The target is a DnaJ domain-containing protein from Betaproteobacteria: MKDYYAVLGVEADASDGALKSAYRRRASEFHPDRNPSPDAAQKFRETQEAYDLLSDPAKRHDHDENRRRSLLENPLATAQDIWKTYMNKLVQ

The starting antibody Fv, with its heavy chain (HC) and light chain (LC) each numbered sequentially: VH: QVQLVQSGAEVKKPGSSVKVSCKASGGDFLIYSISWVRQAPGQGLEYLGWIGFYDGAAKYNEKFKGRVTITADKSTSTAYMELSSLRSEDTAVYYCARANLRRPNPDFGWLYWGQGTMVTVSS VL: DVVMTQSPLSLPVTLGQPASISCRSSQSFSSSELLEFFYWFQQRPGQSPRRLIYKASERDSGVPDRFSGSGSGTDFTLKISRVEAEDVGVYYCMQKLQFPPTFGQGTKLEIK

This is the structural model for those sequences.
Amino acid sequence: MKDYYAVLGVEADASDGALKSAYRRRASEFHPDRNPSPDAAQKFRETQEAYDLLSDPAKRHDHDENRRRSLLENPLATAQDIWKTYMNKLVQ
Amino acid sequence: QVQLVQSGAEVKKPGSSVKVSCKASGGDFLIYSISWVRQAPGQGLEYLGWIGFYDGAAKYNEKFKGRVTITADKSTSTAYMELSSLRSEDTAVYYCARANLRRPNPDFGWLYWGQGTMVTVSS
Amino acid sequence: DVVMTQSPLSLPVTLGQPASISCRSSQSFSSSELLEFFYWFQQRPGQSPRRLIYKASERDSGVPDRFSGSGSGTDFTLKISRVEAEDVGVYYCMQKLQFPPTFGQGTKLEIK
């Protein structure tokens, strides 16, 4: 799962205003009229995708829930999965 | 709904300057740029330069460097193209244009064009 | 600057017949992802340019399916399967592969 906060270069608790400001900055930085390259075009699309998701309260909530589930918002289950994965690599 | 509305036709004398405006509406104009293209009568299309609204950065075709200045007014969503030291060969229709940044499939070609501004340079 | 060379420059066509316009670039669009920077425009008499094709082959909304774009590398083609009266105008290829963007010389399509 992609971390859209990292794509915008902001913290997960960013305000709506901070999200919008980060979006405008990065979209301008990677705009193909400024940076004619496939890399800039790809980064522009990623920036737009991140903002579309994080600017929608329902989509942001779902992203935050999936992020919490995969990281530490269910620490017992997440820790168990991390521990099992780590132990399985060691026993091989 | 994206629109680009340009200022009206101008008649100028050689050696003077002209400033053409392009008012953008629709969408978040801070994330896009305005490009300028001209067309002399009976001739093809020629790129002048662009401006980004976010930071006001502009870039120019080297052919026009020193004579063209492109600026933007964020408060009115308006870009300006100024051409100085006018000559008769600068007689042309001047267009502004903008990329399609629509989700989910943005692309970067000039989908939106202004109506054009005729600039006539004559003595 | 990248030079875009169109052929023919004048294209008289009988109504209902096909038309084909070539555009050659001095720089190669050497991968499929670079095709994103190749476009076709139509300019009807007295009008602003109108984009027809983006990504070398993708028709814009409202563009009839009788228009098709193709090509790769340095060679691109715009085809009109059956020319109609409304197709009269000048057609331009354009690249945004390198700054500054450049256009072909234009192909004037006329009904003979």

All structures and binding outcomes here are a computer model's predictions, not measurements.

What does HC W110N do to the starting design, the first reference? HC Trp110, in CDR-H3, only grazes target Asp33. Predicted affinity decreases, and the mutation is dropped. The model cannot place the mutant with confidence; the large ring may support the loop's shape despite making so little contact.

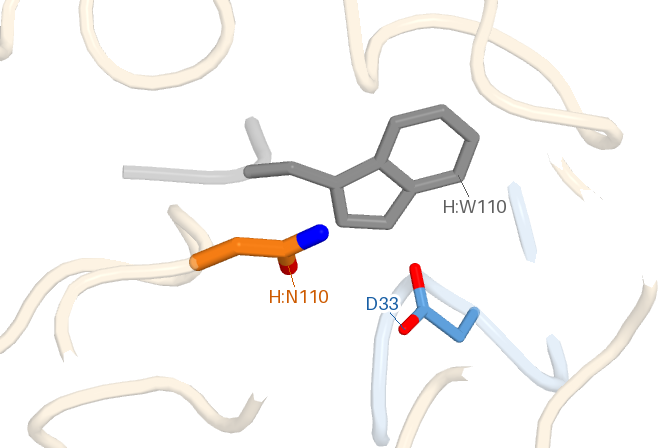
HC W110N near target Asp33, with the old side chain in gray, the new one in orange and the target in blue. Only one of the repeated predictions is pictured each time, with dashes for its possible hydrogen bonds; some don't hold up in repeat predictions, and the text doesn't count them.

What happens when HC L30D, Y32H and S33E change CDR-H1 together? HC Leu30 rests against target Arg24, HC Tyr32 makes no lasting contact, and HC Ser33 hydrogen-bonds to target Asp33. The mutant is predicted to bind more tightly and becomes the reference.

HC Asp30 forms a salt bridge with target Arg24, while HC His32 stays unengaged. HC Glu33 pairs with target Arg34 and lies against target His31, though near the like-charged target Asp33. LC Phe37 loses its contact with target Pro38. Matching acids to arginines plausibly outweighs these costs, but no single mutation can be credited.

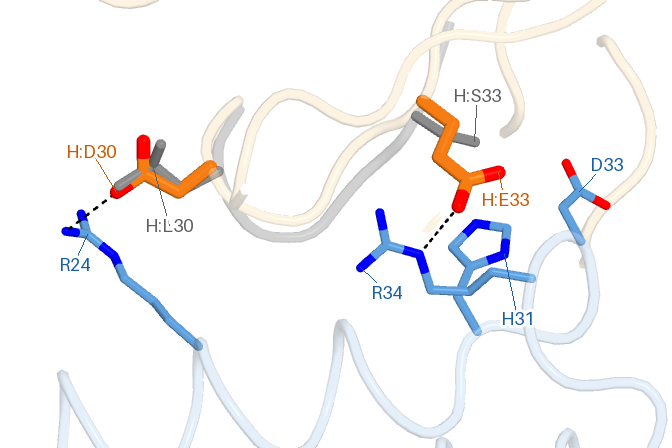
HC S33E and L30D with target Arg24, His31, Asp33 and Arg34.

How does HC D30G fare? It removes the aspartate paired with target Arg24. Predicted affinity is lower, so HC Asp30 stays. Glycine hardly reaches the arginine, which suggests that the salt bridge is useful in this particular background.

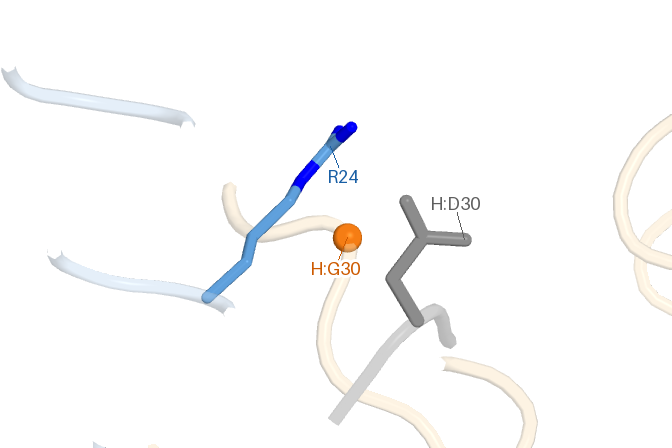
HC D30G beside target Arg24.

What about combining HC R103Y, HC L111A and LC F99S? HC Arg103, in CDR-H3, lies against target Gln48 and Asp52. Neither HC Leu111 in the same loop nor LC Phe99 in CDR-L3 touches the target consistently. By the model, this mutant is far less likely to bind, and the reference stands. No reliable pose emerges, and the loss cannot be assigned to any one mutation.

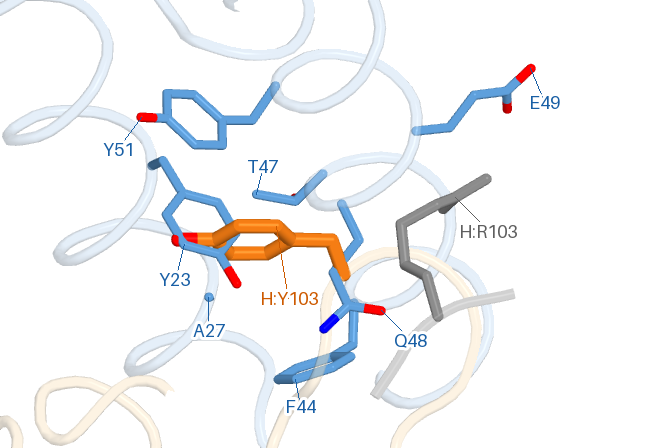
HC R103Y laid onto the earlier design's pose, among target residues including Phe44, Gln48 and Glu49.

What does HC R103K change? Lysine keeps the positive charge of the arginine that meets target Gln48 and Asp52. The mutant is predicted to bind more weakly and is set aside. HC Lys103 touches both residues and even makes a salt bridge with the aspartate, so a broad, flat side chain may matter more than charge against this helix.

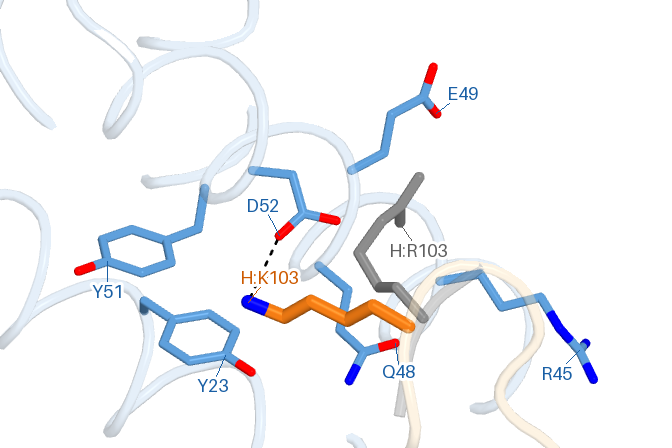
HC R103K with target residues including Gln48, Glu49 and Asp52.

How does CDR-H3 respond to HC P106G? HC Pro106 sits against target Arg45 and also makes a backbone hydrogen bond to it. Predicted affinity decreases sharply, and proline is retained. The mutant's pose is uncertain, but flexible glycine probably loosens a loop shape that proline holds, besides removing the ring's packing surface.

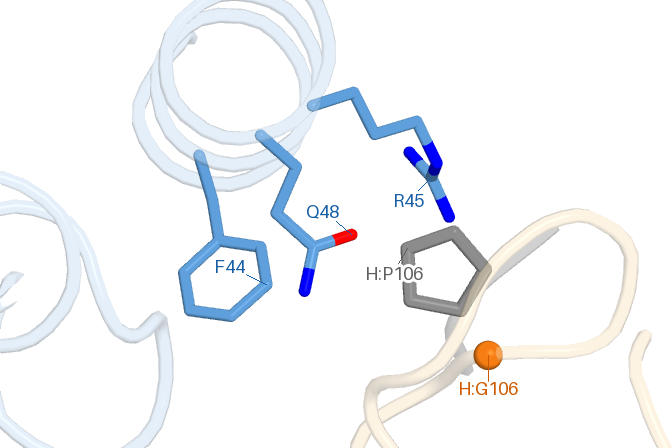
HC P106G overlaid on the earlier design's pose, with target Phe44, Arg45 and Gln48.

What follows from HC D55R? HC Asp55, in CDR-H2, forms a salt bridge with target Arg34. The mutant is predicted to bind much more weakly and is discarded. The model finds no convincing arrangement for it. The likely cause is that an attractive pair has become two positive charges facing each other.

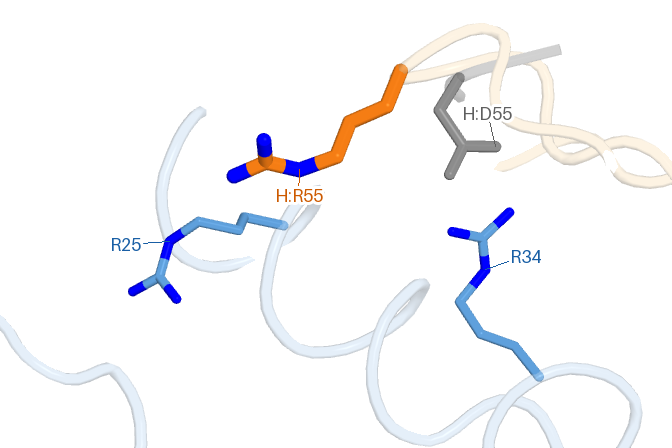
HC D55R with target Arg25 and Arg34.

What is the effect of HC A57E? HC Ala57, also in CDR-H2, just brushes target Arg34. Predicted affinity is lower, so alanine remains. HC Glu57 does gain a salt bridge to that arginine, so the contacts alone do not explain the result. Perhaps a longer side chain crowds a spot already served by HC Glu33 and Asp55.

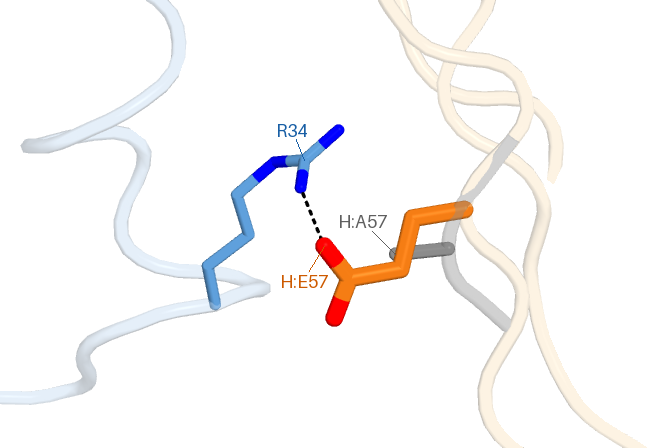
HC A57E next to target Arg34.

How do HC E33S, HC A57G and LC K96R act together? HC Glu33 touches target His31 and pairs with target Arg34, close to target Asp33. HC Ala57 grazes the same arginine, and LC Lys96, in CDR-L3, pairs with target Asp33. The model rates the mutant less likely to bind, and none of the mutations is kept. Its contacts are uncertain; the charge pairing around this target loop may be disturbed, but the individual effects cannot be separated.

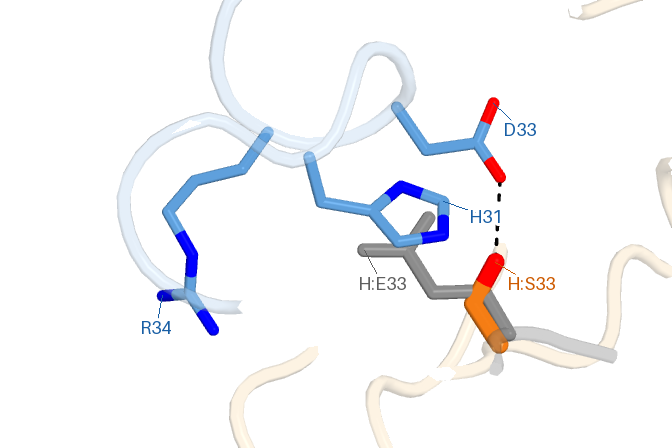
HC E33S with target His31, Asp33 and Arg34.

What if CDR-H2 carries HC Y54W? HC Tyr54 lies along a target helix, touching its Arg24, Arg25 and Ser28. Predicted affinity decreases, leaving the reference unchanged. There is no dependable pose to inspect, though the bulkier indole may fit this surface less well than tyrosine's single ring.

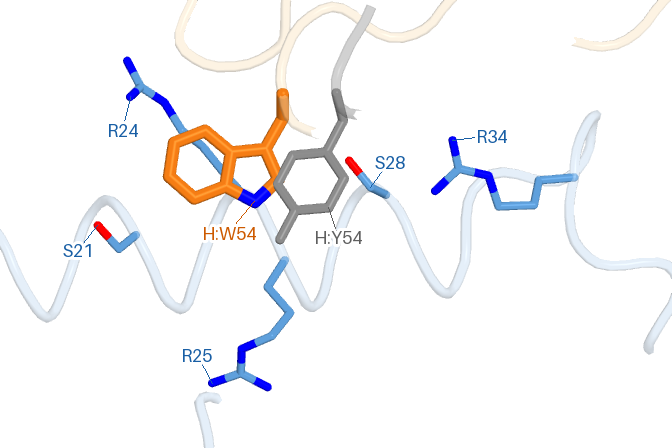
HC Y54W with target residues including Arg24, Arg25 and Ser28.

Where does HC A57L lead? Leucine replaces the alanine at the edge of target Arg34. Predicted affinity is far lower, and alanine again stays. The model cannot settle on a pose. Since glutamate also loses here, room may be limited, and leucine offers no charge pairing to offset its bulk.

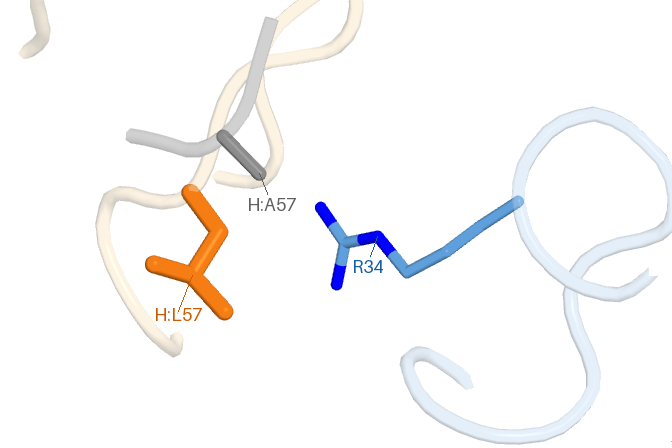
HC A57L next to target Arg34.

What does LC E33S do? In the reference, LC Glu33 of CDR-L1 has no persistent partner on the target. Predicted affinity increases, and this mutant becomes the reference. LC Ser33 has no partner either, although HC Glu33 now rests against target Asp33. The effect may be indirect, as the contacts offer no clear explanation.

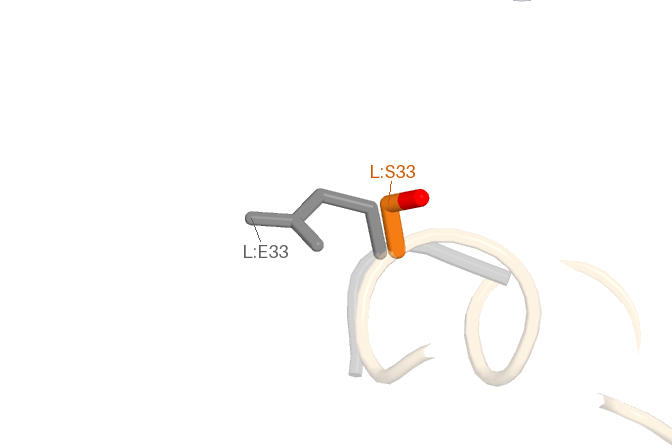
LC E33S, with no target residue close enough to draw.

And the neighboring mutation, LC L34R? LC Leu34 likewise makes no regular contact in the current reference. The mutant is predicted to bind more tightly and is carried forward. LC Arg34 does not engage the target either, leaving the gain unexplained by contacts. Both CDR-L1 mutations make the loop less negative, so a longer-range electrostatic effect is possible.

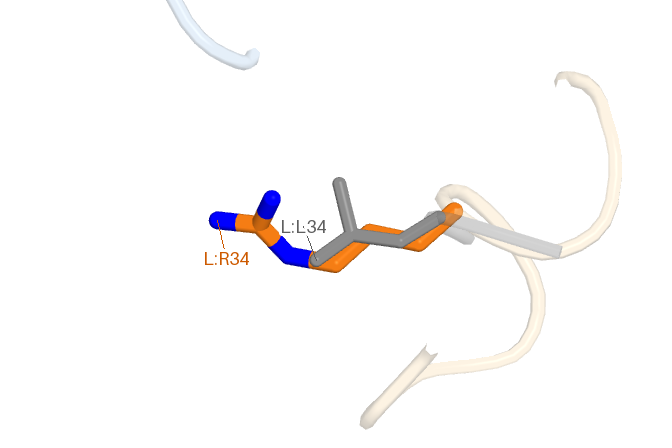
LC L34R, with no target residue within drawing distance.

How does HC R103Y behave alone? HC Arg103 now lies against target Gln48, Glu49 and Asp52, forming a salt bridge with the last. Predicted affinity is higher, making this the new reference. HC Tyr103 covers the same residues without the salt bridge, and HC Pro106 gains contact with target Phe44. This fits a preference for flat packing surface over charge. The earlier loss with this tyrosine probably came from HC L111A, LC F99S or both, although the background has also changed.

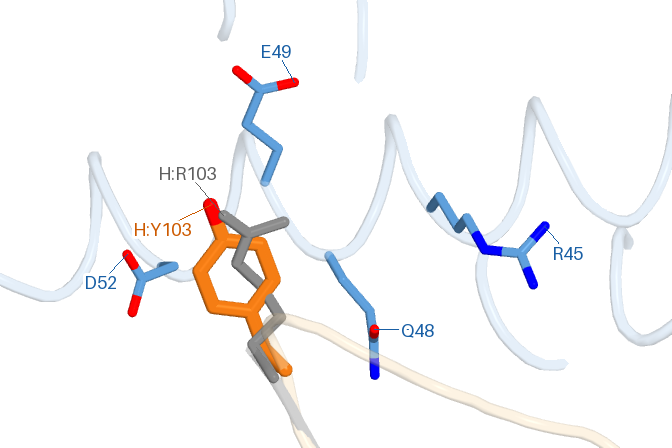
HC R103Y with target Arg45, Gln48, Glu49 and Asp52.

What does HC D30G do in this reference? HC Asp30 both leans on target Arg24 and pairs with its charge. Predicted affinity is about the same, and aspartate is kept. HC Gly30 only skims target Arg24 and Ser28. The same mutation lost ground earlier, so the salt bridge's value seems to depend on the rest of the design.

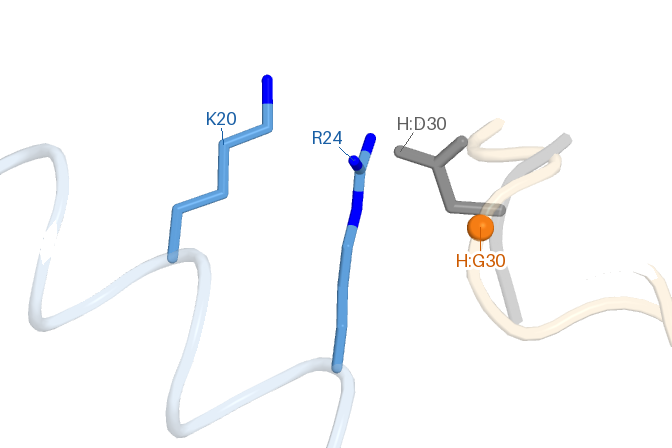
HC D30G with target Lys20 and Arg24.

Which design is best overall? It carries HC L30D, Y32H, S33E and R103Y with LC E33S and L34R. Its predicted affinity is far higher than the starting design's, and the model is moderately confident of its interface.

Its sequence is: VH: QVQLVQSGAEVKKPGSSVKVSCKASGGDFDIHEISWVRQAPGQGLEYLGWIGFYDGAAKYNEKFKGRVTITADKSTSTAYMELSSLRSEDTAVYYCARANLRYPNPDFGWLYWGQGTMVTVSS VL: DVVMTQSPLSLPVTLGQPASISCRSSQSFSSSSRLEFFYWFQQRPGQSPRRLIYKASERDSGVPDRFSGSGSGTDFTLKISRVEAEDVGVYYCMQKLQFPPTFGQGTKLEIK

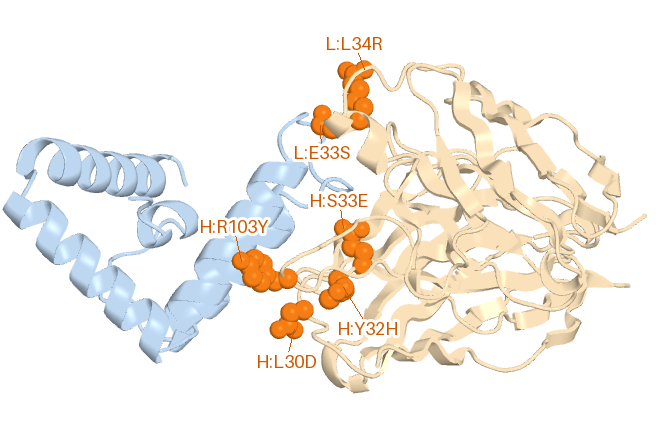
The whole final complex, with the target in pale blue, the binder in pale orange and side chains that differ from the start as orange spheres.

What does this target want from a binder? The predictions favor complementary charges around its loop: acids at HC 33 and 55 for target Arg34, and LC Lys96 for target Asp33, with HC Trp50 against both target residues. Along the helices they favor tyrosine at HC 54 and 103, and rigid proline at HC 106 against target Arg45. An acid at HC 30 suits target Arg24 but is not always needed. HC Ile31, Leu101 and Phe108 surround target Phe44, and LC Glu36 pairs with target Arg45, though these positions go untested. Away from direct contact, serine at LC 33 and arginine at LC 34 are preferred.

The predictions disfavor arginine at HC 55, larger side chains at HC 57, tryptophan at HC 54, lysine at HC 103, glycine at HC 106 and asparagine in place of HC Trp110. An added salt bridge alone does not ensure higher predicted affinity; the side chain's size and shape appear to count as well.